# Mutational analysis of a minibinder against a type I restriction enzyme S subunit

The target was the S subunit of a type I restriction enzyme from Lactobacillus.

Target sequence: MKYRSIGEICTKITDYVANGSFKSLKENVIYTNESQGYAVLIRLTDYRNNFKGPFQYINKAGYQFLKKTKLYGGEIIISNVGTHLGTTFKAPQLDKPMSLGPNAIVIDTKYNNDYYYYFLSSPSGQDLMKTIVSGSAQPKFNKTAFKRLLVPVPPLEEQERIANIFLQIDKKIALNVQINENLLALAETIFKKYFPNVNSGKEKIGSYMANFDKFRRPIANRKRLAIQGKYRYIGAAAVNDYIDKYNFDGIYLLLGEDGSVEDKDGYPVLQYVFGKFWPNNHVHVLQGKHVSTEWLYLFFRQKKVSTIITGAVQQKISQKNLNSLTVKIPAKDELVKFDQIIQPLFTKIRANETENMELAEIKQVLFSQFFDNHREVR

Starting minibinder sequence: SLLKRALEFLKEAGLDPEKYKEDLEEMFDFLKKNRPYFYYYGYNGYPPPNYYRYQRRFFRRFRRR

Here is the predicted structure of the unmutated complex.
């Protein structure tokens, strides 16, 4: 395996501060709101929210001032500052001009760019970048140290073949995500058609939920370091860790109890989960009772919860207040007809999520095969 | 199976699956016996804090065999 420095293989390695001094950047790069914005500054946080916004906007003069970091889509970007440094992503395609924001490096290579995108995204590439990190409170690395890192340079045909493997895996993952978004939107539309008055009732939703909060067993972060494994440890808004045991197995609805209690539009923070997992004490663990868990999920996706949130500093949705939300429960016949329609949609949603978990596992094994310890393509 | 799917990705990319079959079979068997799953946040998420350390330790054990 031939190795070269990143500096030798790149035709471009640049960042926000390459465009000028701190004073010059502050004077020339003017932040605007969306309506007055000419261009977008692309940041790690934009990648994290799937480029759904809100974005940081700049005026035309600021965009033109940032001559070295204009983005057109597909460029390799590496975050080099913060607790998530090393995160590697591609510039998106947006309807506005783009430039790279601070705290990231953009590169272009004279070889196969997708190969190096996947190498840097892999555990081997991530481990390599950790060797040049400095600082503990705000970890960072600079371009000079980054340029010196040695990377594999197999023949170009090998680079292309390896990159195409990962590109095809990622295409399937992205397709399944899109299909599931469409299936959920369809299920929501059907729910609204069947139950247009669902919020106008006098019954309490608590009579139609099974609550499993008493079976939660939170595990401190320090203890989790000693029991790493394959099962999701799930918090208020996201999977927080992976541990070697589970205490739930089945289809559940998780609803944020504290920390993350509502989204920007006043809807509860929801996670539709299935299979084996371990919830912490910051989520309510729910199933449908006399209604399907999927019906309950669709109900909460359209139910605002702002009126049942308590606390100013530590916001909370108590079990008692959650149970008190009013609902108009449909006739049993309507529920049966509805479930006959939407259960196949959720069966497909779960199958696609399972396939994506399998594709992710294949991707990680193939990262090991091609990027861990020199292995020639044959 | 996961092995079969991995070999199909290799073949579609123009690689000879037979050159990798034994190594991949051993890796998937090692995963099966040790029962790790890799995290998934969707395609744009961050991994959990310990993910890369876990993954490095896991594959280091395999490579030492």
């Amino acid at each position: 395996m031939k190795y070269r420095s990143i500096g030798e293989i790149c035709t471009k390695i640049t960042d926000y501060v390459a465009n000028g001094s701190f004073k010059s950047l502050k004077e020339n790069v003017i932040y605007t709101n969306e309506s007055q914005g000419y261009a977008v500054l692309i940041r790690l946080t934009d990648y994290r929210n799937n480029f759904k916004g809100p974005f940081q906007y700049i005026n035309k003069a600021g965009y033109q001032f940032l001559k070295k970091t204009k983005l057109y889509g597909g460029e390799i970007i590496i975050s080099n500052v913060g607790t998530h440094l090393g995160t590697t992503f591609k510039a998106p395609q947006l309807d506005k001009p783009m430039s790279l924001g601070p705290n990231a490096i953009v590169i272009d290579t004279k070889y196969n760019n997708d190969y190096y995108y996947y190498f840097l995204s892999s555990p081997s590439g991530q481990d390599l970048m950790k060797t040049i990190v400095s600082g503990s409170a705000q970890p960072k690395f600079n371009k000079t140290a980054f340029k010196r890192l040695l990377v594999p340079v197999p023949p170009l045909e090998e680079q292309e073949r390896i990159a195409n493997i990962f590109l095809q895996i990622d295409k399937k993952i992205a397709l399944n995500v899109q299909i599931n978004e469409n299936l959920l939107a369809l299920a929501e539309t059907i729910f609204k058609k069947y139950f247009p008055n669902v919020n106008s009732g006098k019954e309490k939703i608590g009579s139609y939920m099974a609550n499993f909060d008493k079976f939660r067993r939170p595990i401190a972060n320090r203890k989790r370091l000693a029991i790493q494994g394959k099962y999701r440890y799930i918090g208020a808004a996201a999977v927080n860790d992976y541990i070697d045991k589970y205490n739930f197995d089945g289809i559940y609805l998780l609803l944020g109890e504290d920390g993350s209690v509502e989204d920007k539009d006043g809807y509860p923070v929801l996670q539709y989960v299935f299979g084996k997992f371990w919830p912490n004490n910051h989520v309510h663990v729910l199933q449908g009772k006399h209604v399907s868990t999927e019906w309950l999920y669709l109900f909460f996706r359209q139910k605002k919860v702002s009126t049942i949130i308590t606390g100013a500093v530590q916001q909370k949705i108590s079990q008692k207040n959650l149970n008190s939300l009013t609902v108009k429960i449909p006739a049993k016949d309507e529920l049966v007809k509805f479930d006959q329609i939407i259960q196949p949609l959720f069966t497909k949603i779960r199958a696609n999520e399972t396939e994506n978990m399998e594709l992710a596992e294949i991707k990680q094994v193939l990262f090991s095969q091609f990027f861990d310890n020199h292995r020639e393509v044959r | 199976s996961l092995l079969k799917r991995a070999l199909e990705f290799l073949k579609e990319a123009g690689l000879d699956p037979e050159k990798y079959k034994e190594d991949l079979e051993e890796m998937f068997d090692f995963l099966k016996k040790n029962r790790p799953y890799f995290y998934y946040y969707g395609y744009n998420g961050y991994p959990p804090p310990n993910y890369y350390r876990y993954q490095r330790r896991f594959f280091r054990r395999f490579r030492r065999r």

Nothing was measured experimentally; all structures and binding effects were predicted by computation.

## The binder's third and first helices

The first step introduced Y54F in the binder's third helix, where Y54 only grazed target Q228. Next to the reference (the best design so far, here the starting sequence), the variant was predicted to bind the target about equally well. F54 kept the same marginal contact, suggesting that the tyrosine hydroxyl contributed little. The mutation was not retained.

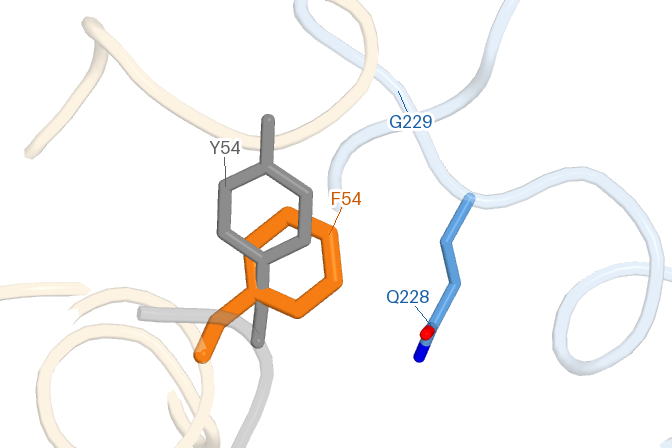
Binder mutation Y54F near target Q228 and G229, with the old side chain in gray, the new one in orange and target residues in blue. Dashes in these pictures mark polar contacts in a single prediction; a bond that most other predictions lack is treated as absent in the text.

Y54V then replaced the same ring beside target Q228 with a small, branched side chain. The modelled interaction kept roughly the strength of the reference. V54 made no stable contact with the target, so the ring itself also appeared dispensable at this peripheral position. The starting design remained the reference.

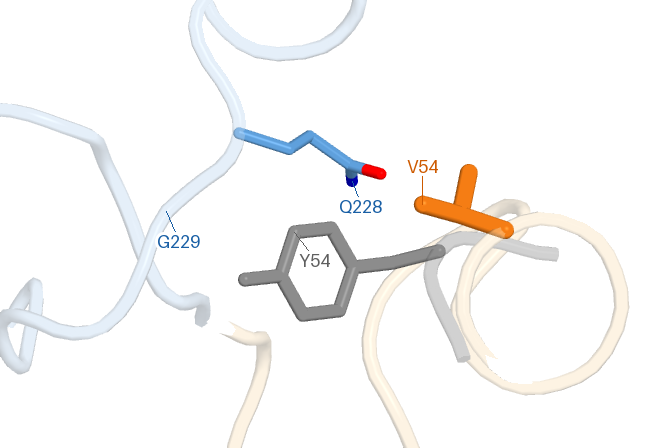
Binder mutation Y54V, with target Q228 and G229.

The next step combined L2K and E12N in the first helix. Binder L2 lay against target E358, E361 and I362, whereas E12 had no persistent partner. The variant's predicted binding outperformed the reference. K2 preserved the leucine's contacts and added a salt bridge to E361, while N12 lightly brushed target N164 and Q168. Elsewhere, binder R5 gained a salt bridge to target E358, binder A13 and L15 met target N164 and I165, respectively, and binder D23 lost its salt bridge to target R375.

Lysine plausibly suited this acidic patch because its hydrocarbon stem can pack while its amine pairs with a carboxylate. Neither mutation was tested alone, however, so the gain could not be assigned to either. Both were carried forward in the new reference.

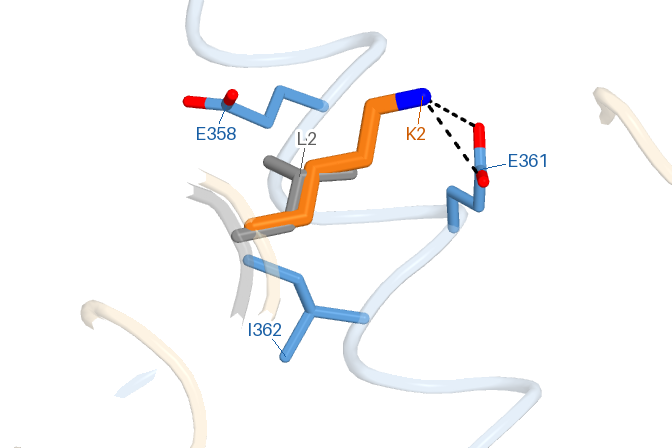
Binder mutation L2K, with target E358, E361 and I362.

## The long loop and the helices before it

R35L altered the long loop between the binder's second and third helices, where R35 made only glancing contact with target K230. Predicted affinity decreased relative to the reference. L35 found no steady partner, and packing was lost between binder A13 and target N164, binder L15 and target I165, and binder Y37 and target Q228. A hydrophobic residue may have been poorly suited to this polar edge, although the local contacts did not explain the decline. R35 was kept.

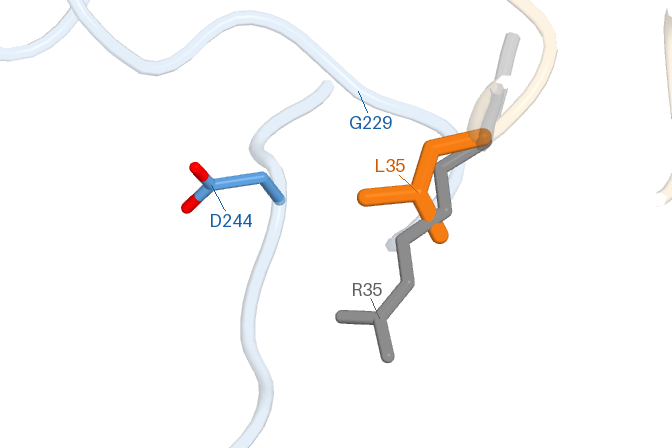
Binder mutation R35L, with target G229 and D244.

Further along the loop, Y43F changed a residue that formed a backbone hydrogen bond with target Y47. The variant was expected to bind about as well as the reference. F43 lacked that bond and merely skimmed target E181, while binder R63 came to rest against the like-charged target R375. Neither the hydroxyl nor the bond seemed essential, and the mutation was not adopted.

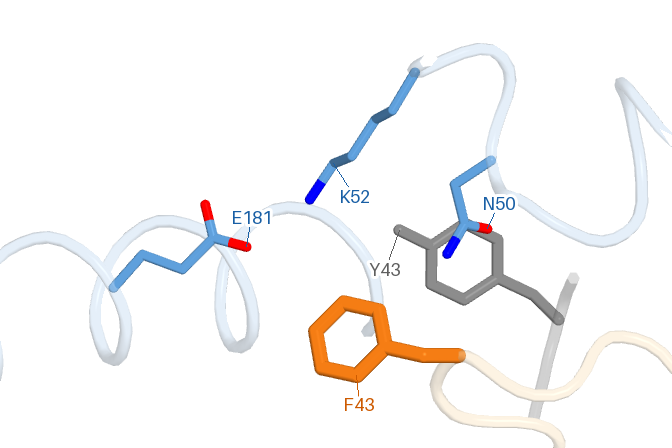
Binder mutation Y43F, with the old binder laid onto the new pose beside target N50, K52 and E181.

P36S replaced a loop proline that sat just within reach of target K230. The computed interaction stayed close to the strength of the reference. S36 made faint contacts with target Q228, G229, K230 and D244, and binder Y43 packed against target I173 and N356. Meanwhile, binder R5 lost its salt bridge to target E358, and binder Y37 no longer packed against target Q228. The more flexible serine may have allowed an exchange of contacts of similar value. The reference was unchanged.

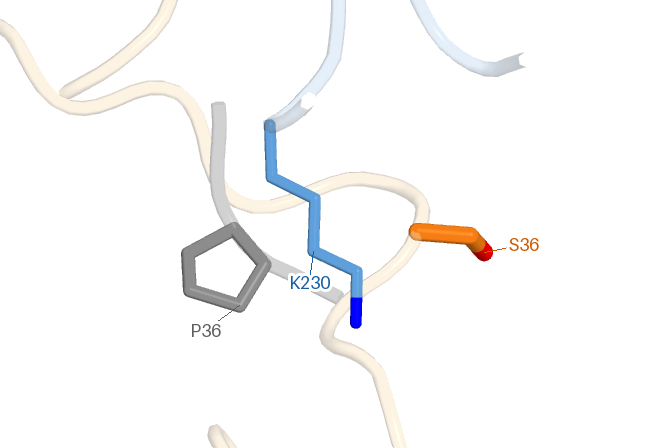
Binder mutation P36S near target K230, with the old binder superimposed on the new pose.

A13W and P49L were introduced together. Binder A13, in the first helix, rested against target N164 and I165, while P49 in the loop had no stable target contact. Predicted binding fell far short of the reference. The variant could not be placed on the target with confidence, so no new contacts could be assigned. Tryptophan may have been too large for the space occupied by alanine, or removing the proline may have disturbed the loop. The step did not separate these possibilities, and both mutations were discarded.

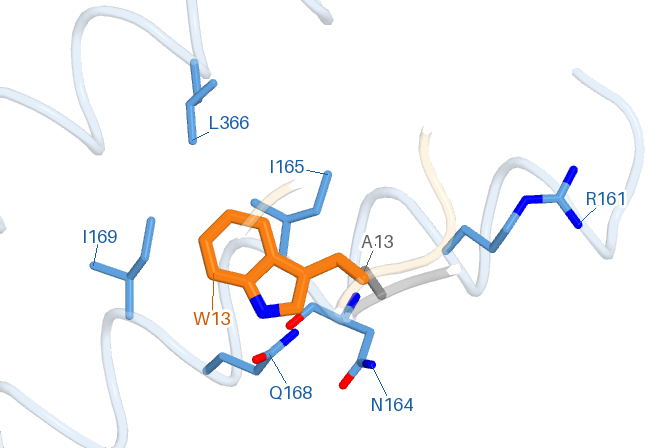
Binder mutation A13W, with the variant laid onto the earlier design's pose among target R161, N164, I165, Q168, I169 and L366.

The following step paired Y43E with R53Y. Binder Y43 had its backbone hydrogen bond with target Y47, and R53 in the third helix did not consistently engage the target. Modelled affinity was approximately maintained. E43 only grazed target V239, and Y53 remained without a partner. Binder Y51 gained packing against target Q364 as binder Y39 lost it against target Y242. Both mutated positions appeared tolerant in this background, but neither change was carried forward.

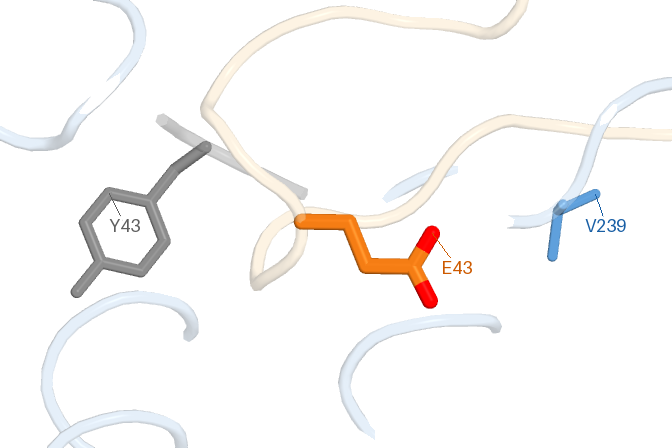
Binder mutation Y43E near target V239, with the old binder laid onto the new pose.

L31K changed a second-helix leucine that packed against target E361 and V365. Compared with the reference, the variant was predicted to bind far worse, and no reliable binding pose emerged. Although E361 offered a possible charge partner, the leucine probably served as a hydrophobic cover for V365, and it may also have supported the binder's own fold. Burying a charged amine in such a setting is usually costly. L31 was retained.

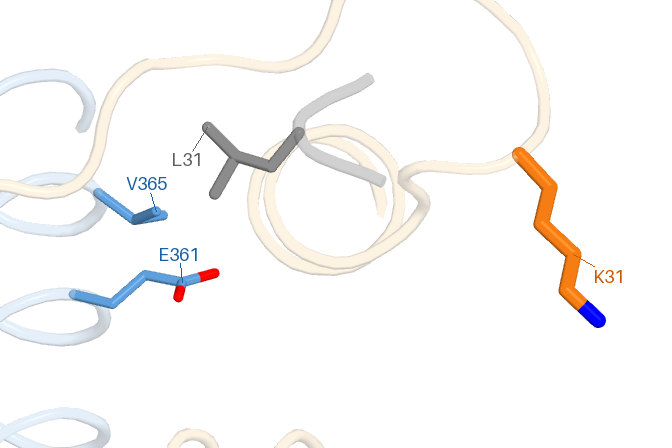
Binder mutation L31K, with the variant placed on the earlier design's pose beside target E361 and V365.

## The loop tyrosines and the third helix

Y40L replaced a loop tyrosine in light contact with target Y242 and A360. The predicted interaction was about as strong as that of the reference. L40 kept only the faint contact with A360. Binder Y46 gained a hydrogen bond to target R48 and binder R63 packed against target D372, while the salt bridge from binder R5 to target E358 disappeared. The ring at position 40 apparently added little in this arrangement of the loop. The reference stayed the same.

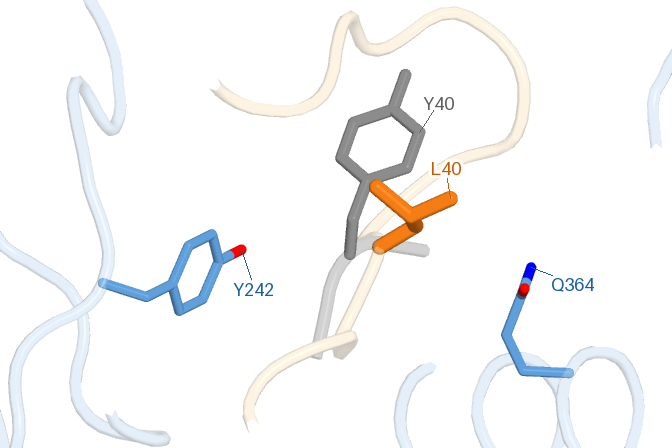
Binder mutation Y40L, with target Y242 and Q364.

Y37V and Q55E were then combined. Binder Y37 lay against target Q228 and Y242, while Q55, in the third helix, packed against target P123 and hydrogen-bonded to Q364. The variant's computed binding underperformed the reference by a wide margin, and its pose was too uncertain to interpret. Valine may have been too short to replace the aromatic packing, and glutamate may have put an unfavorable charge against the nonpolar ring of P123. Either or both could have been responsible, and neither was kept.

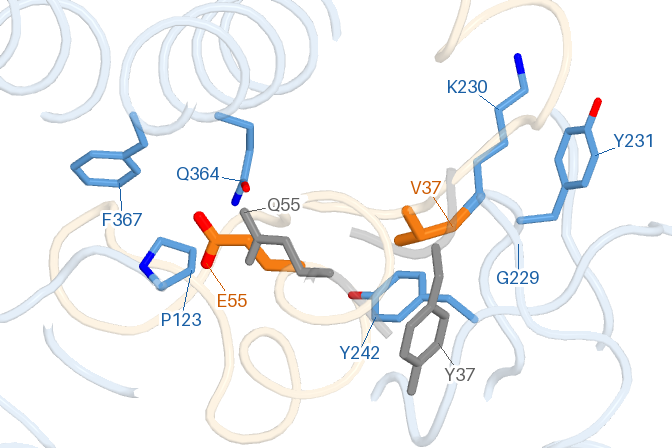
Binder mutations Y37V and Q55E, with target P123, G229, K230, Y231, Y242, Q364 and F367.

Y41V altered a loop residue that had no lasting contact with the target. Predicted affinity remained near that of the reference. V41 just reached target Y242, binder D23 regained its salt bridge to target R375, and binder R56 packed against target P123. Binder K2 lost its packing against target E358, and R5 lost its salt bridge to that residue. These changes may have offset one another, and the valine was not adopted.

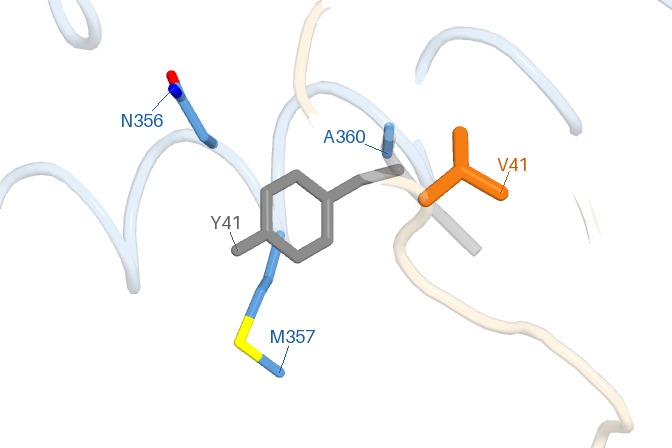
Binder mutation Y41V, with target N356, M357 and A360.

Y41P replaced the same unengaged tyrosine with proline. Next to the reference, this variant was predicted to bind the target better. P41 itself made no stable target contact, but binder Y43 now packed against target R232 and V239 and formed a backbone-to-backbone hydrogen bond with V239. Binder R5 lost its salt bridge to target E358, and binder Y39 its packing against target Y242.

Because valine had brought no gain, removal of the tyrosine was unlikely to be the explanation. More probably, proline restricted the backbone to a shape that presented neighboring residues to the target. Y41P joined L2K and E12N in the reference.

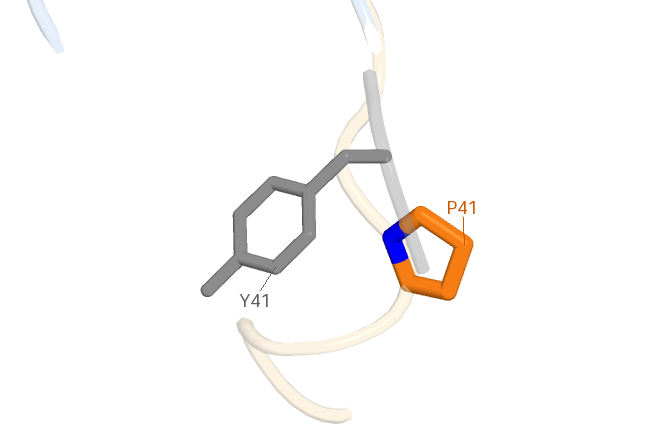
Binder mutation Y41P, with the old binder laid onto the new pose and no target residue close enough to be drawn.

Q55I was made in the third helix. In the current reference, binder Q55 packed against target P123 but no longer hydrogen-bonded to Q364. The modelled interaction gained strength over the reference. I55 kept the contact with P123, and binder Y39 recovered its packing against target Y242. A hydrophobic side chain probably matched the proline ring better than an amide without a hydrogen-bonding partner on the target. This reading was consistent with the earlier loss involving Q55E, although that mutation had not been tested alone. Q55I was carried forward.

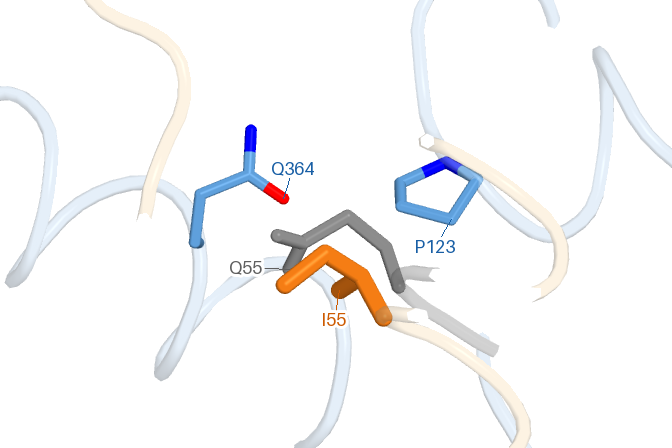
Binder mutation Q55I, with target P123 and Q364.

Y37K replaced a loop tyrosine that now rested on target G229, K230 and Y242. Computed affinity decreased relative to the reference. K37 formed a salt bridge with target D241 and still met Y242, but no longer packed against G229 or K230. Binder Y40 also lost its packing against target E353, and binder Y43 lost both its packing against target R232 and its backbone bond to V239. The aromatic ring seemed to help seat the whole loop, a role for which the new charge pair did not compensate. Y37 was retained.

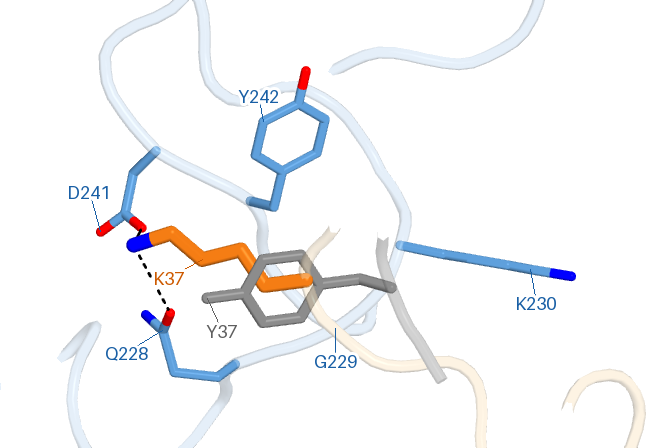
Binder mutation Y37K, with target Q228, G229, K230, D241 and Y242.

R56Q and F59L were introduced together in the third helix. Binder R56 contacted target P123 and formed a salt bridge with D127, while binder F59 lay across target Q364, V365 and S368. Predicted binding greatly underperformed the reference, and the pose shifted. Q56 kept the P123 contact and hydrogen-bonded to the side chain and backbone of Q364, but the D127 salt bridge was gone. L59 met Q364 and V365 without reaching S368.

New contacts appeared elsewhere, including a salt bridge from binder D23 to target R378, but binder L31, Y37 and F38 lost their packing against target V365, G229 and E361, respectively. Removing the charge pair, the aromatic surface or both probably unseated the binder. Neither mutation was adopted.

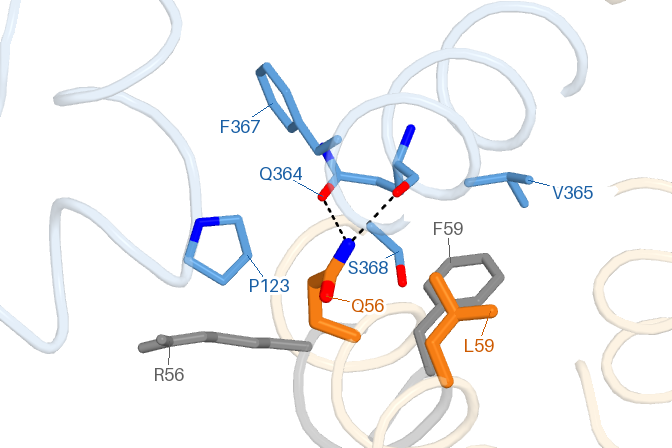
Binder mutations R56Q and F59L, with the old binder laid onto the new pose beside target P123, Q364, V365, F367 and S368.

## The interface as a whole

The best design carried L2K, E12N, Y41P and Q55I. It was predicted to bind far better than the starting design, and its interface was modelled with confidence.

Final minibinder sequence: SKLKRALEFLKNAGLDPEKYKEDLEEMFDFLKKNRPYFYYPGYNGYPPPNYYRYIRRFFRRFRRR

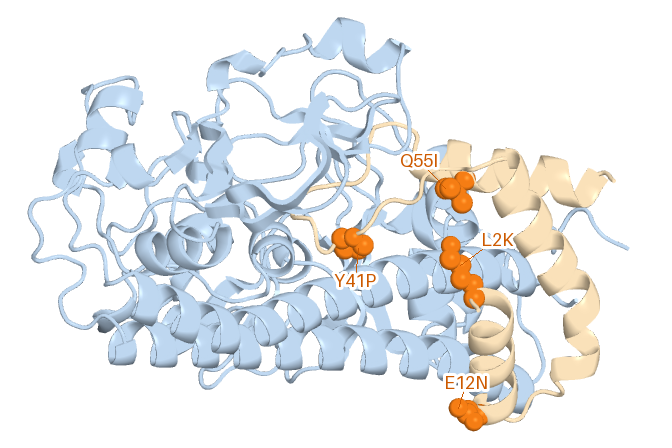
The final complex, with the target in pale blue, the binder in pale orange and the side chains that differ from the start as orange spheres.

Along the binder's first two helices, the predictions favored hydrophobic packing with positive charge at one end. Binder F9, L10, L15, Y20, L24, M27, F28 and L31 covered a target surface that included I165, I169, L359, V365, L366 and F370. Binder K2 and R5 paired with target E361 and E355, although the benefit of K2 was seen only together with N12. The results argued against lysine at binder position 31 and, less certainly, against bulk at position 13.

In the long loop, the predictions favored arginine over leucine at binder position 35, tyrosine at 37 and proline at 41. In that arrangement, binder Y43 and N44 made backbone hydrogen bonds with target V239, and binder Y37, Y39, Y43 and P48 gathered around target Y242. Substitutions at binder positions 36, 40 and 43 had little effect, but they preceded Y41P, and Y40 and Y43 were more engaged in the final design.

On the third helix, the favored combination was a hydrophobic residue at binder position 55 against target P123, arginine at 56 paired with target D127, and phenylalanine at 59 against target Q364, V365 and S368. The last two were tested only jointly, while positions 53 and 54 appeared permissive. Overall, the predictions favored preserving loop shape and adding charge only where the existing packing survived.